Our starting design is a 90-residue minibinder, and its target is a DUF4259 domain-containing protein.

Here is the target: MTNSTFSNFESETTATFTEDLIVNGYGLIAIALETIIDDAENADIISCEEALLSSEIIAAATGNPAHDFPGDLLEWMHTHIPQGSAEHANLLEMREKAADAIDNIVTNSELRELWEDTNSFSEWFDAQVALQKRILE

And here is the starting binder: MPRRLSPRFREFLEQLLQYFRIRLFIAAQRYERHRGSDDGDRVRRRAILIYQIYRAIRRIYRHGDGDDEELYERILELLRRLEEFERENR

Predicted starting complex, target first:
Amino acid sequence: MTNSTFSNFESETTATFTEDLIVNGYGLIAIALETIIDDAENADIISCEEALLSSEIIAAATGNPAHDFPGDLLEWMHTHIPQGSAEHANLLEMREKAADAIDNIVTNSELRELWEDTNSFSEWFDAQVALQKRILE
Amino acid sequence: MPRRLSPRFREFLEQLLQYFRIRLFIAAQRYERHRGSDDGDRVRRRAILIYQIYRAIRRIYRHGDGDDEELYERILELLRRLEEFERENR
């Protein structure tokens, strides 16, 4: 049976961004969020997707990972962002910034425009609202 | 795949990616250290730009289609963006 539920991890950006995190470090999470905070309206689709993936990582850091959170990314987090570390605390401090980035993406972005033209817009939109709730809980 | 990168162009891109990995690491560290200072906006915008350039070069390295000269011109344009940023944001 084909799963019709939207997932931020189904984009090709997931593999590429995961590789970037492994090679360049978790500091890219802050950069991905700042890219959207700077100008979501003109940010490209990949930048929007990276910010949503960064938000999923922050949700996981708060203890609320998506049900389909990739295992290799979770293992990377356990190794490089373990509970009790400065890195983990820094991610928790980014929760409000991630929520703001999500708001900007769902309100006015090239990624929103892409999904508006599909039959899956409501699923995409609801997934981002749920993600924001998982980050702030 | 319609075209493979020549061995020399591939090696050039590998060296360029190594350079930008170092630049990106430095930019992220400076952003973390200076985000609350008078220069915070500038270091933030630099980090964003450097990452965008790194990402674009990697895309060419992994997925580039076209001849080497066309791909080289795209890389020169990315480098001009960084040079222009540094000139405008001293």
């Amino acid at each position: 049976m084909t799963n019709s539920t939207f997932s931020n991890f189904e984009s090709e950006t997931t593999a590429t961004f995961t590789e970037d995190l492994i090679v360049n470090g978790y500091g890219l999470i802050a950069i991905a969020l700042e890219t959207i905070i700077d100008d979501a309206e003109n940010a490209d689709i990949i930048s929007c997707e990276e910010a949503l993936l960064s938000s999923e990582i922050i949700a996981a850091a708060t203890g609320n990972p998506a049900h389909d959170f990739p295992g290799d990314l979770l293992e990377w987090m356990h190794t490089h962002i373990p509970q009790g570390s400065a890195e983990h605390a820094n991610l928790l401090e980014m929760r409000e910034k991630a929520a703001d980035a999500i708001d900007n993406i769902v309100t006015n972005s090239e990624l929103r425009e892409l999904w508006e033209d599909t039959n899956s817009f409501s699923e995409w939109f609801d997934a981002q609202v749920a993600l924001q709730k998982r980050i702030l809980e | 795949m319609p075209r493979r990168l020549s061995p020399r162009f591939r090696e050039f891109l590998e060296q360029l990616l190594q350079y930008f990995r170092i630049r990106l690491f430095i930019a992220a560290q400076r952003y973390e250290r200076h985000r609350g200072s008078d220069d915070g906006d500038r270091v933030r915008r630099r980090a964003i730009l450097i990452y965008q350039i790194y990402r674009a070069i990697r895309r060419i390295y992994r997925h580039g289609d076209g001849d080497d000269e066309e791909l080289y011109e795209r890389i020169l344009e990315l480098l001009r963006r960084l040079e222009e940023f540094e000139r405008e944001n001293r």

Every structure and every effect on binding we discuss comes from a prediction model, not a laboratory test.

The binder lays two helices across an acidic, largely helical surface. From its second helix, Arg44, Arg55, Arg58 and Arg62 form salt bridges, while Ala47 and Tyr51 rest against the target's Ile31. Its first helix touches the target's Val23, Asn24, Leu28 and Glu34. We compare each candidate with the baseline, meaning the best design so far.

## Candidate 1: I48V

We begin with I48V, shortening a second-helix residue that lies against the target's Glu34, Thr35 and Asp38. By the model's reckoning, this is a weaker binder, so we keep the starting design. Valine loses Asp38, probably for lack of reach.

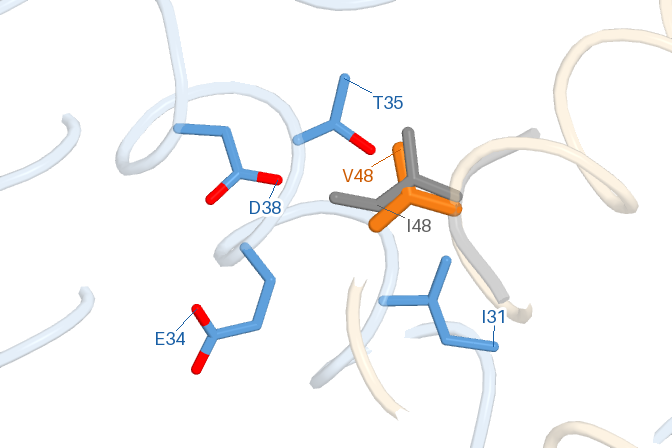
I48V, with the old side chain in gray, the new in orange, and target Ile31, Glu34, Thr35 and Asp38 in blue. The close-ups each come from a single predicted structure, whose polar contacts are dashed; the text counts only contacts that most of the models share.

## Candidate 2: A28V

A28V enlarges a first-helix alanine that only grazes the target's Ile31. Engagement likely intensifies greatly, and this becomes our baseline. Valine nestles against target Asn24, Gly27 and Ile31, apparently filling a gap. Some other first-helix contacts go, but the binder's Phe25 and Gln29 gain hydrogen bonds to that same Asn24.

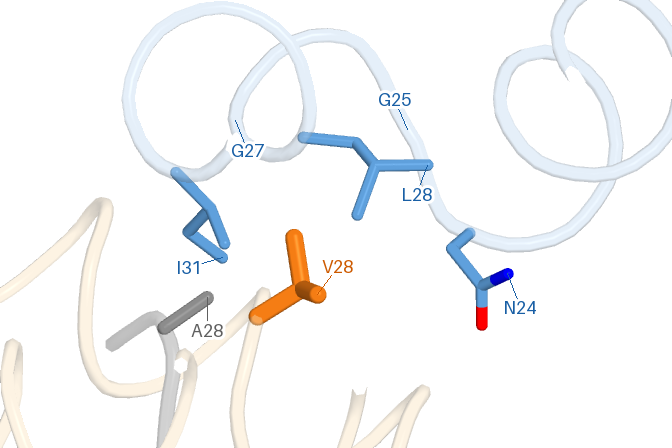
A28V beside target Asn24, Gly27, Leu28 and Ile31.

## Candidate 3: R59Q

R59Q removes a second-helix charge that skims the target's Asp44 and Ile46. Binding should persist about unchanged, and the baseline stays. Glutamine finds no lasting partner, which suggests the arginine contributes little.

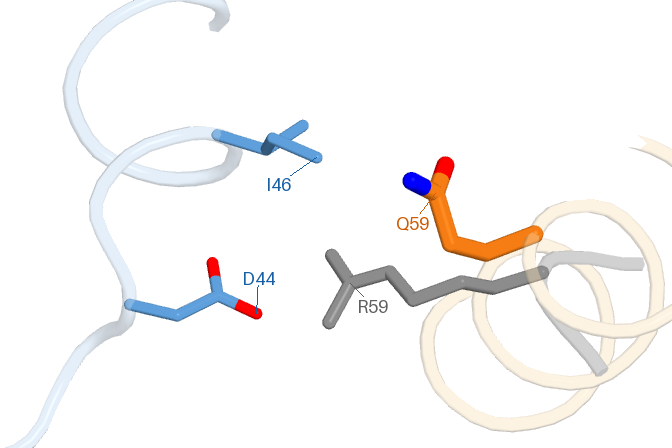
R59Q near target Asp44 and Ile46.

## Candidate 4: V28W/R44E

Now take V28W/R44E. The valine meets target Asn24, Gly27 and Ile31, and the arginine pairs with target Glu34 and Asp38. Predicted affinity falls far below the baseline, so we keep neither. Tryptophan trades target Asn24 for Ala30, the neighboring hydrogen bonds to Asn24 vanish, and glutamate faces the like-charged Glu34. Bulk, repulsion or both could be responsible.

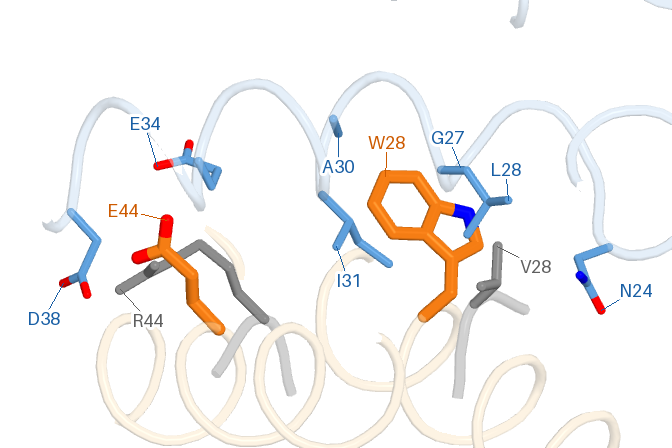
V28W/R44E with target Asn24, Gly27, Ala30, Ile31, Glu34 and Asp38.

## Candidate 5: F25Y

F25Y adds a hydroxyl to a first-helix residue that touches target Asn24 and makes a backbone hydrogen bond with it. Think of this as neutral for predicted binding; the baseline holds. Tyrosine loses the bond but still leans on Asn24, which may be enough.

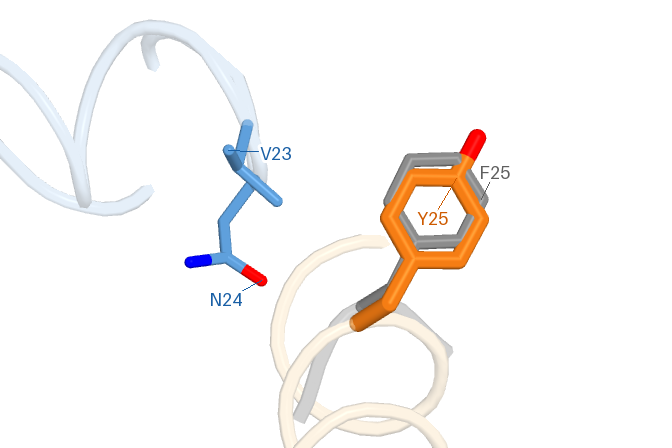
F25Y next to target Val23 and Asn24.

## Candidate 6: L24Y/Q52M

L24Y/Q52M alters both helices, where the leucine rests on target Asn24 and the glutamine brushes target Thr35. The model reckons this a far weaker binder, and we set it aside. It cannot place the binder reliably, so we have no contacts to explain why.

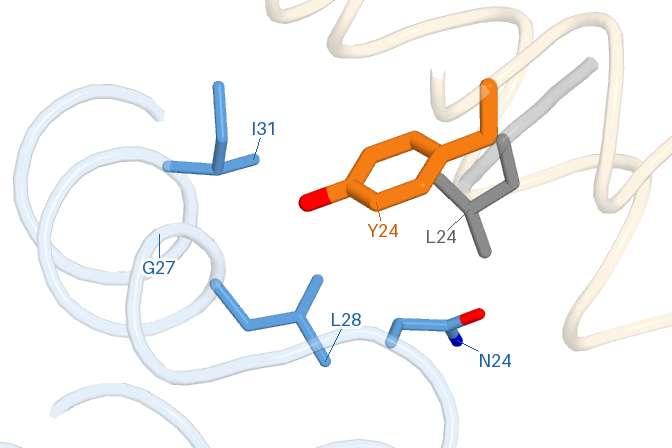
L24Y among target Asn24, Gly27, Leu28 and Ile31.

## Candidate 7: R44W/R55Y

R44W/R55Y makes two arginines aromatic. The first pairs with target Glu34 and Asp38, and the second bonds to target Ser47 and Glu50. Engagement likely fades sharply, so both arginines stay. No dependable arrangement emerges. Lost charge pairing is a plausible cause, though we cannot separate the swaps.

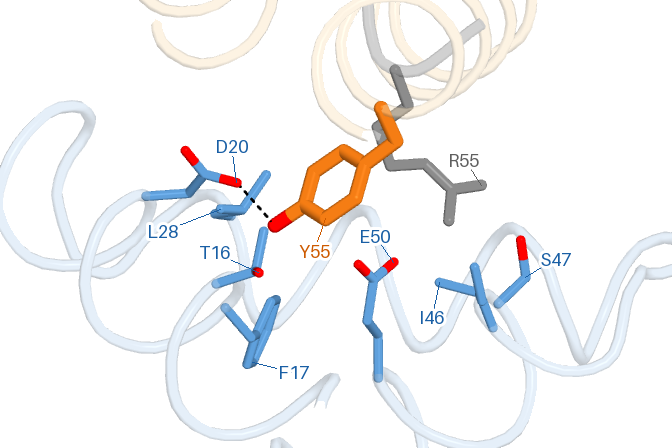
R55Y with target Asp20, Ile46, Ser47 and Glu50.

## Candidate 8: Y31W

Y31W enlarges a first-helix ring lying on target Ala30 and Ile31. Binding should weaken, and we leave it behind. Tryptophan also reaches target Glu34, but the binder's Phe25 and Val28 let go of target Asn24. Perhaps the larger ring nudges the helix out of place.

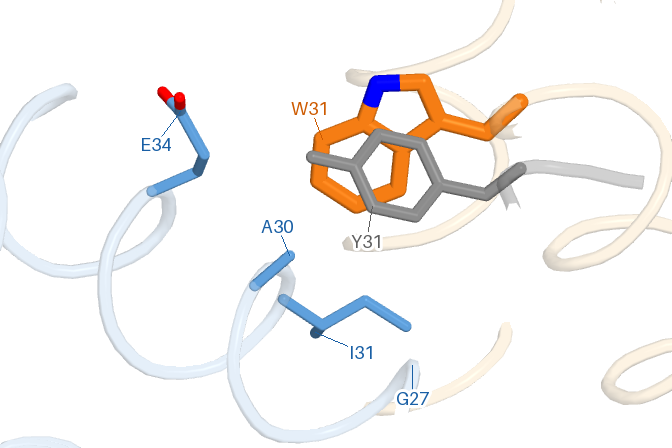
Y31W against target Gly27, Ala30, Ile31 and Glu34.

## Candidate 9: F25N/R44H

F25N/R44H replaces the phenylalanine on target Asn24 and the arginine bridging target Glu34 and Asp38. Computed affinity drops steeply, so the baseline stands. Asparagine hydrogen-bonds to Asn24, but histidine scarcely reaches Glu34, and the binder's Val28 loses packing. Either swap could be at fault.

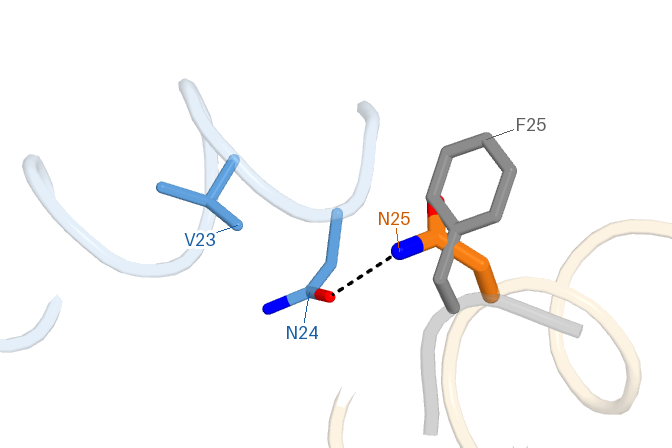
F25N alongside target Val23 and Asn24.

## Candidate 10: Y51Q

Y51Q removes a second-helix tyrosine that touches target Leu28 and hydrogen-bonds to target Asp20 and Glu50. Consider it a large predicted downgrade, which we discard. Glutamine keeps the Glu50 bond and meets target Ile31, but loses Asp20 and Leu28. A hydrogen bond alone seems a poor substitute for the ring's broad surface.

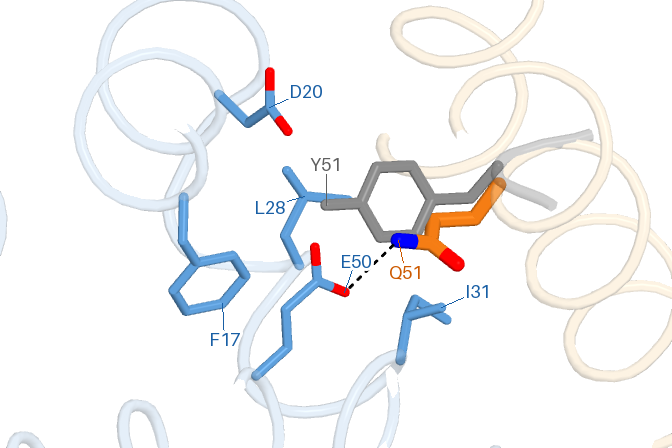
Y51Q amid target Asp20, Leu28, Ile31 and Glu50.

## Candidate 11: Y31F

Y31F takes the hydroxyl off the ring that covers target Ala30 and Ile31. In the model's estimation, this binds more strongly, and it becomes the baseline. The partners are unchanged, so contacts don't explain the gain. Possibly a plain ring better suits this nonpolar patch.

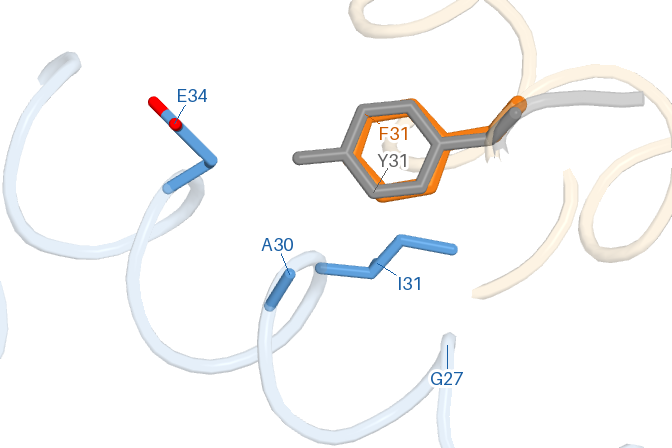
Y31F over target Gly27, Ala30, Ile31 and Glu34.

## Candidate 12: I48V

I48V returns, with the isoleucine now against target Glu34 and Thr35. Engagement likely fades, and isoleucine stays. Valine only skims those residues and target Ile31, again suggesting that it is too short.

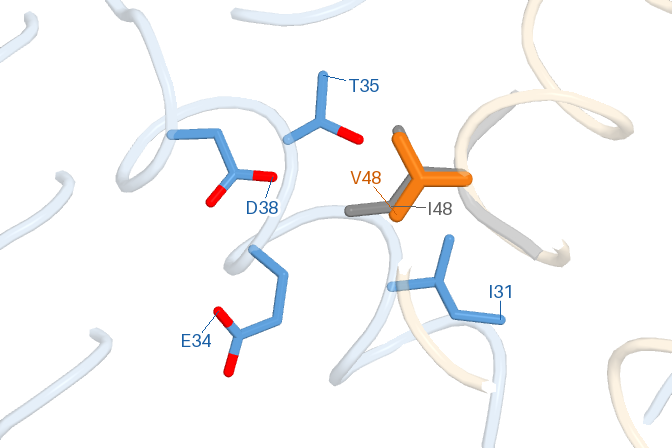
I48V facing target Ile31, Glu34, Thr35 and Asp38.

## Candidate 13: R35I/R58K

R35I/R58K changes a loop arginine that grazes target Met94 and a second-helix arginine paired with target Asp20. Binding should strengthen, and we carry both forward. Isoleucine settles among target Tyr26, Ala30, Asn90 and Met94, while lysine preserves the salt bridge. The binder's Glu32 and Tyr54 also gain hydrogen bonds, to the target's Tyr26 backbone and Asp20 respectively. The new nonpolar packing is a tempting explanation, but neither swap is tested alone.

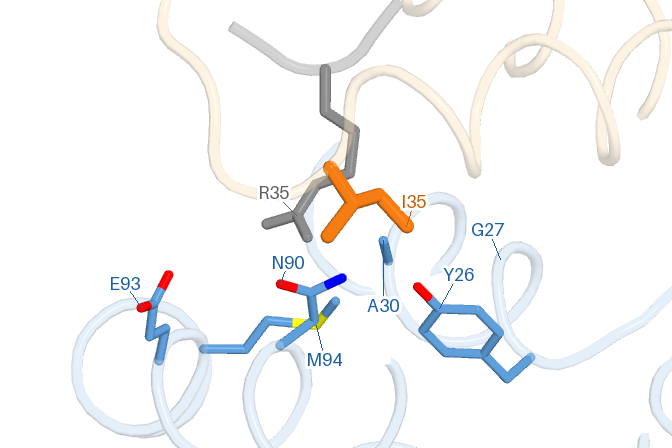
R35I with target Tyr26, Ala30, Asn90 and Met94.

## Candidate 14: F31N

F31N puts a small polar group in place of the ring on target Ala30 and Ile31. Modelled affinity decreases, so we retain phenylalanine. Asparagine hydrogen-bonds to target Glu34 but leaves Ala30, and the binder's Phe25 and Val28 lose target Asn24. The new bond apparently cannot repay the lost packing.

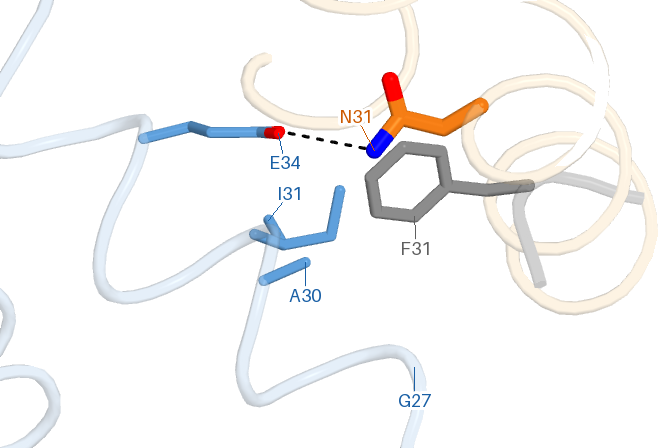
F31N beside target Gly27, Ala30, Ile31 and Glu34.

## Candidate 15: Q52K

Q52K adds positive charge where glutamine brushes target Thr35. Think of it as neutral in the prediction, with no change of baseline. Lysine also just brushes Thr35 and finds no salt bridge, which may be why the charge earns nothing.

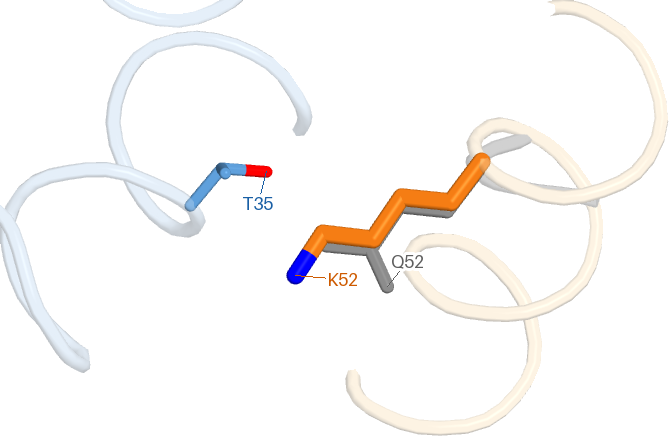
Q52K near target Thr35.

## Candidate 16: I22P

I22P swaps a first-helix residue with no persistent target partner. The model rates it about as good as the baseline, which we keep. Proline has no partner either. It commonly disrupts helices, though, so be cautious about generalizing this tolerance.

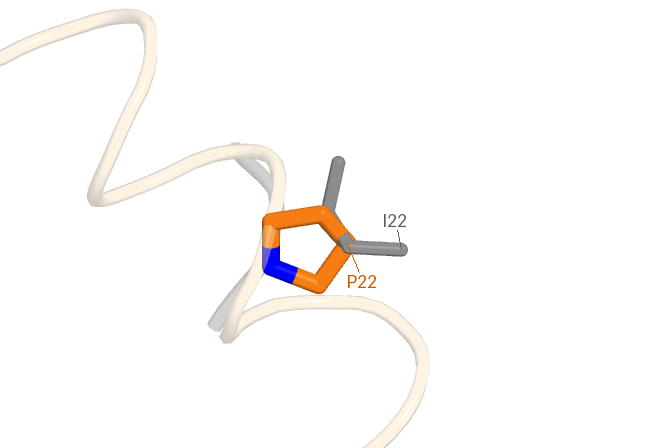
I22P, with no target residue near enough to draw.

## Candidate 17: F25Y

F25Y comes up on the current baseline, where phenylalanine still holds target Asn24. Engagement likely remains steady, and we stay with phenylalanine. This time both the packing and the backbone hydrogen bond survive, so the hydroxyl seems to add nothing.

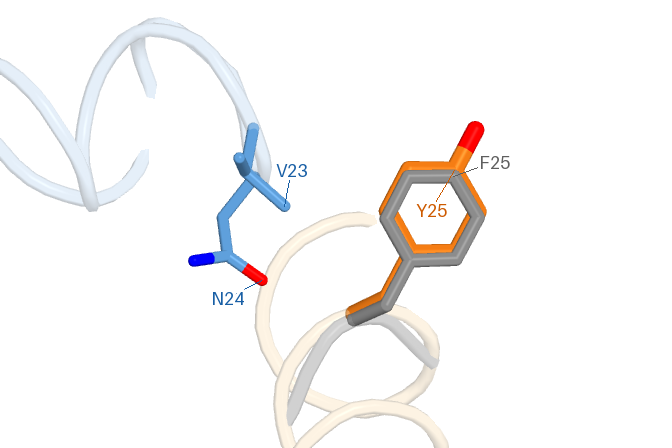
F25Y by target Val23 and Asn24.

## Candidate 18: Y19E

Y19E introduces an acid at a first-helix position that has no regular contact with the target. Binding should hold about level, leaving the baseline in place. Glutamate also stays clear, presumably escaping repulsion from the acidic surface.

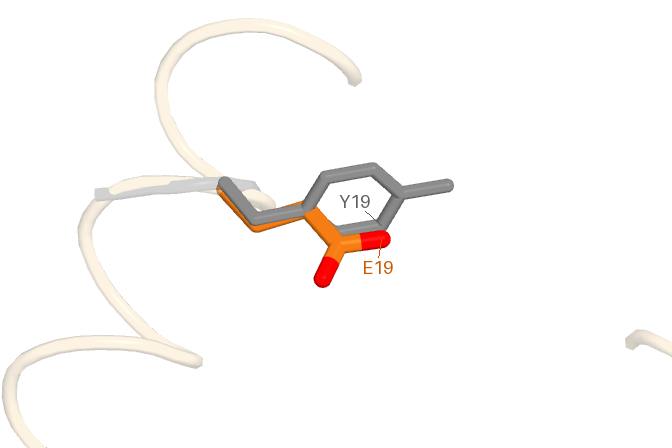
Y19E, with no target residue within drawing range.

## Candidate 19: R59H

R59H replaces an arginine that now rests against target Ile46. Expected affinity roughly matches the baseline, and we keep the arginine. Histidine gives up that contact, suggesting, as glutamine does, that it is dispensable.

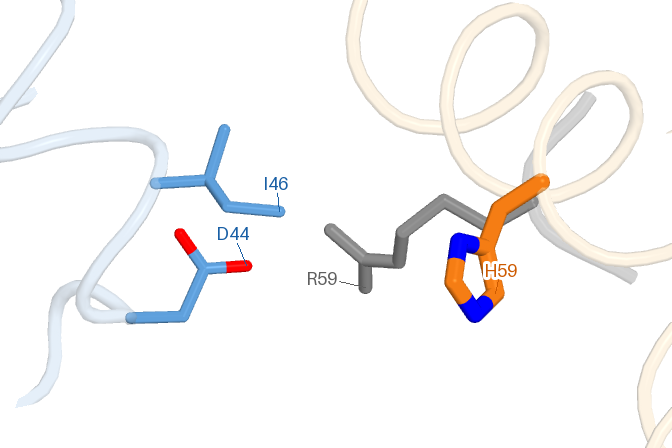
R59H close to target Asp44 and Ile46.

## The resulting design

Our best design carries A28V/Y31F/R35I/R58K. Its interface is confidently modelled, and it is predicted to bind far better than the start.

Here is its sequence: MPRRLSPRFREFLEQLLQYFRIRLFIAVQRFERHIGSDDGDRVRRRAILIYQIYRAIKRIYRHGDGDDEELYERILELLRRLEEFERENR

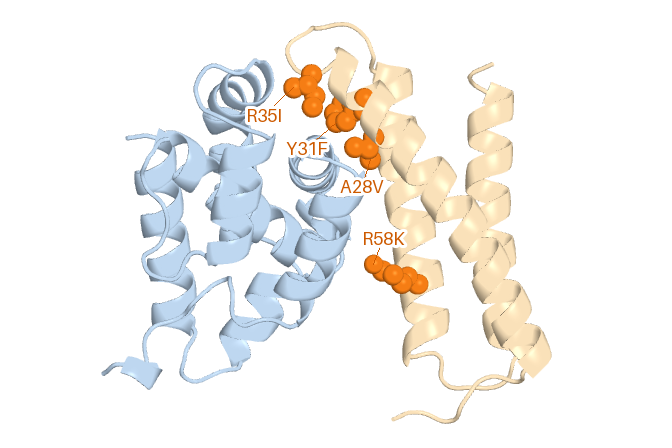
The whole final complex, with the target pale blue, the binder pale orange, and side chains changed from the start as orange spheres.

So what does this target want? Along the binder's first helix, the predictions favor nonpolar side chains of a fitting size: valine at 28, against target Asn24 and Gly27, and phenylalanine at 31, over target Ala30 and Ile31. Position 25 accepts phenylalanine or tyrosine. In the loop, isoleucine at 35 is favored, at least together with lysine at 58.

Along the second helix, they favor keeping the reach of Ile48 and the ring of Tyr51, with positive charges at 44, 55 and 58 facing the target's acids, although the evidence for those charges comes from paired swaps. Binder positions 19, 22, 52 and 59 look indifferent to the swaps tried.

The predictions discourage shrinking 48 or 51, and putting tryptophan or asparagine at 31. With less certainty about the individual swap, they also discourage tryptophan at 28, the L24Y/Q52M pair, and giving up Arg44 or Arg55. What they favor overall is snug nonpolar packing that leaves the hold on target Asn24 and the surrounding salt bridges intact.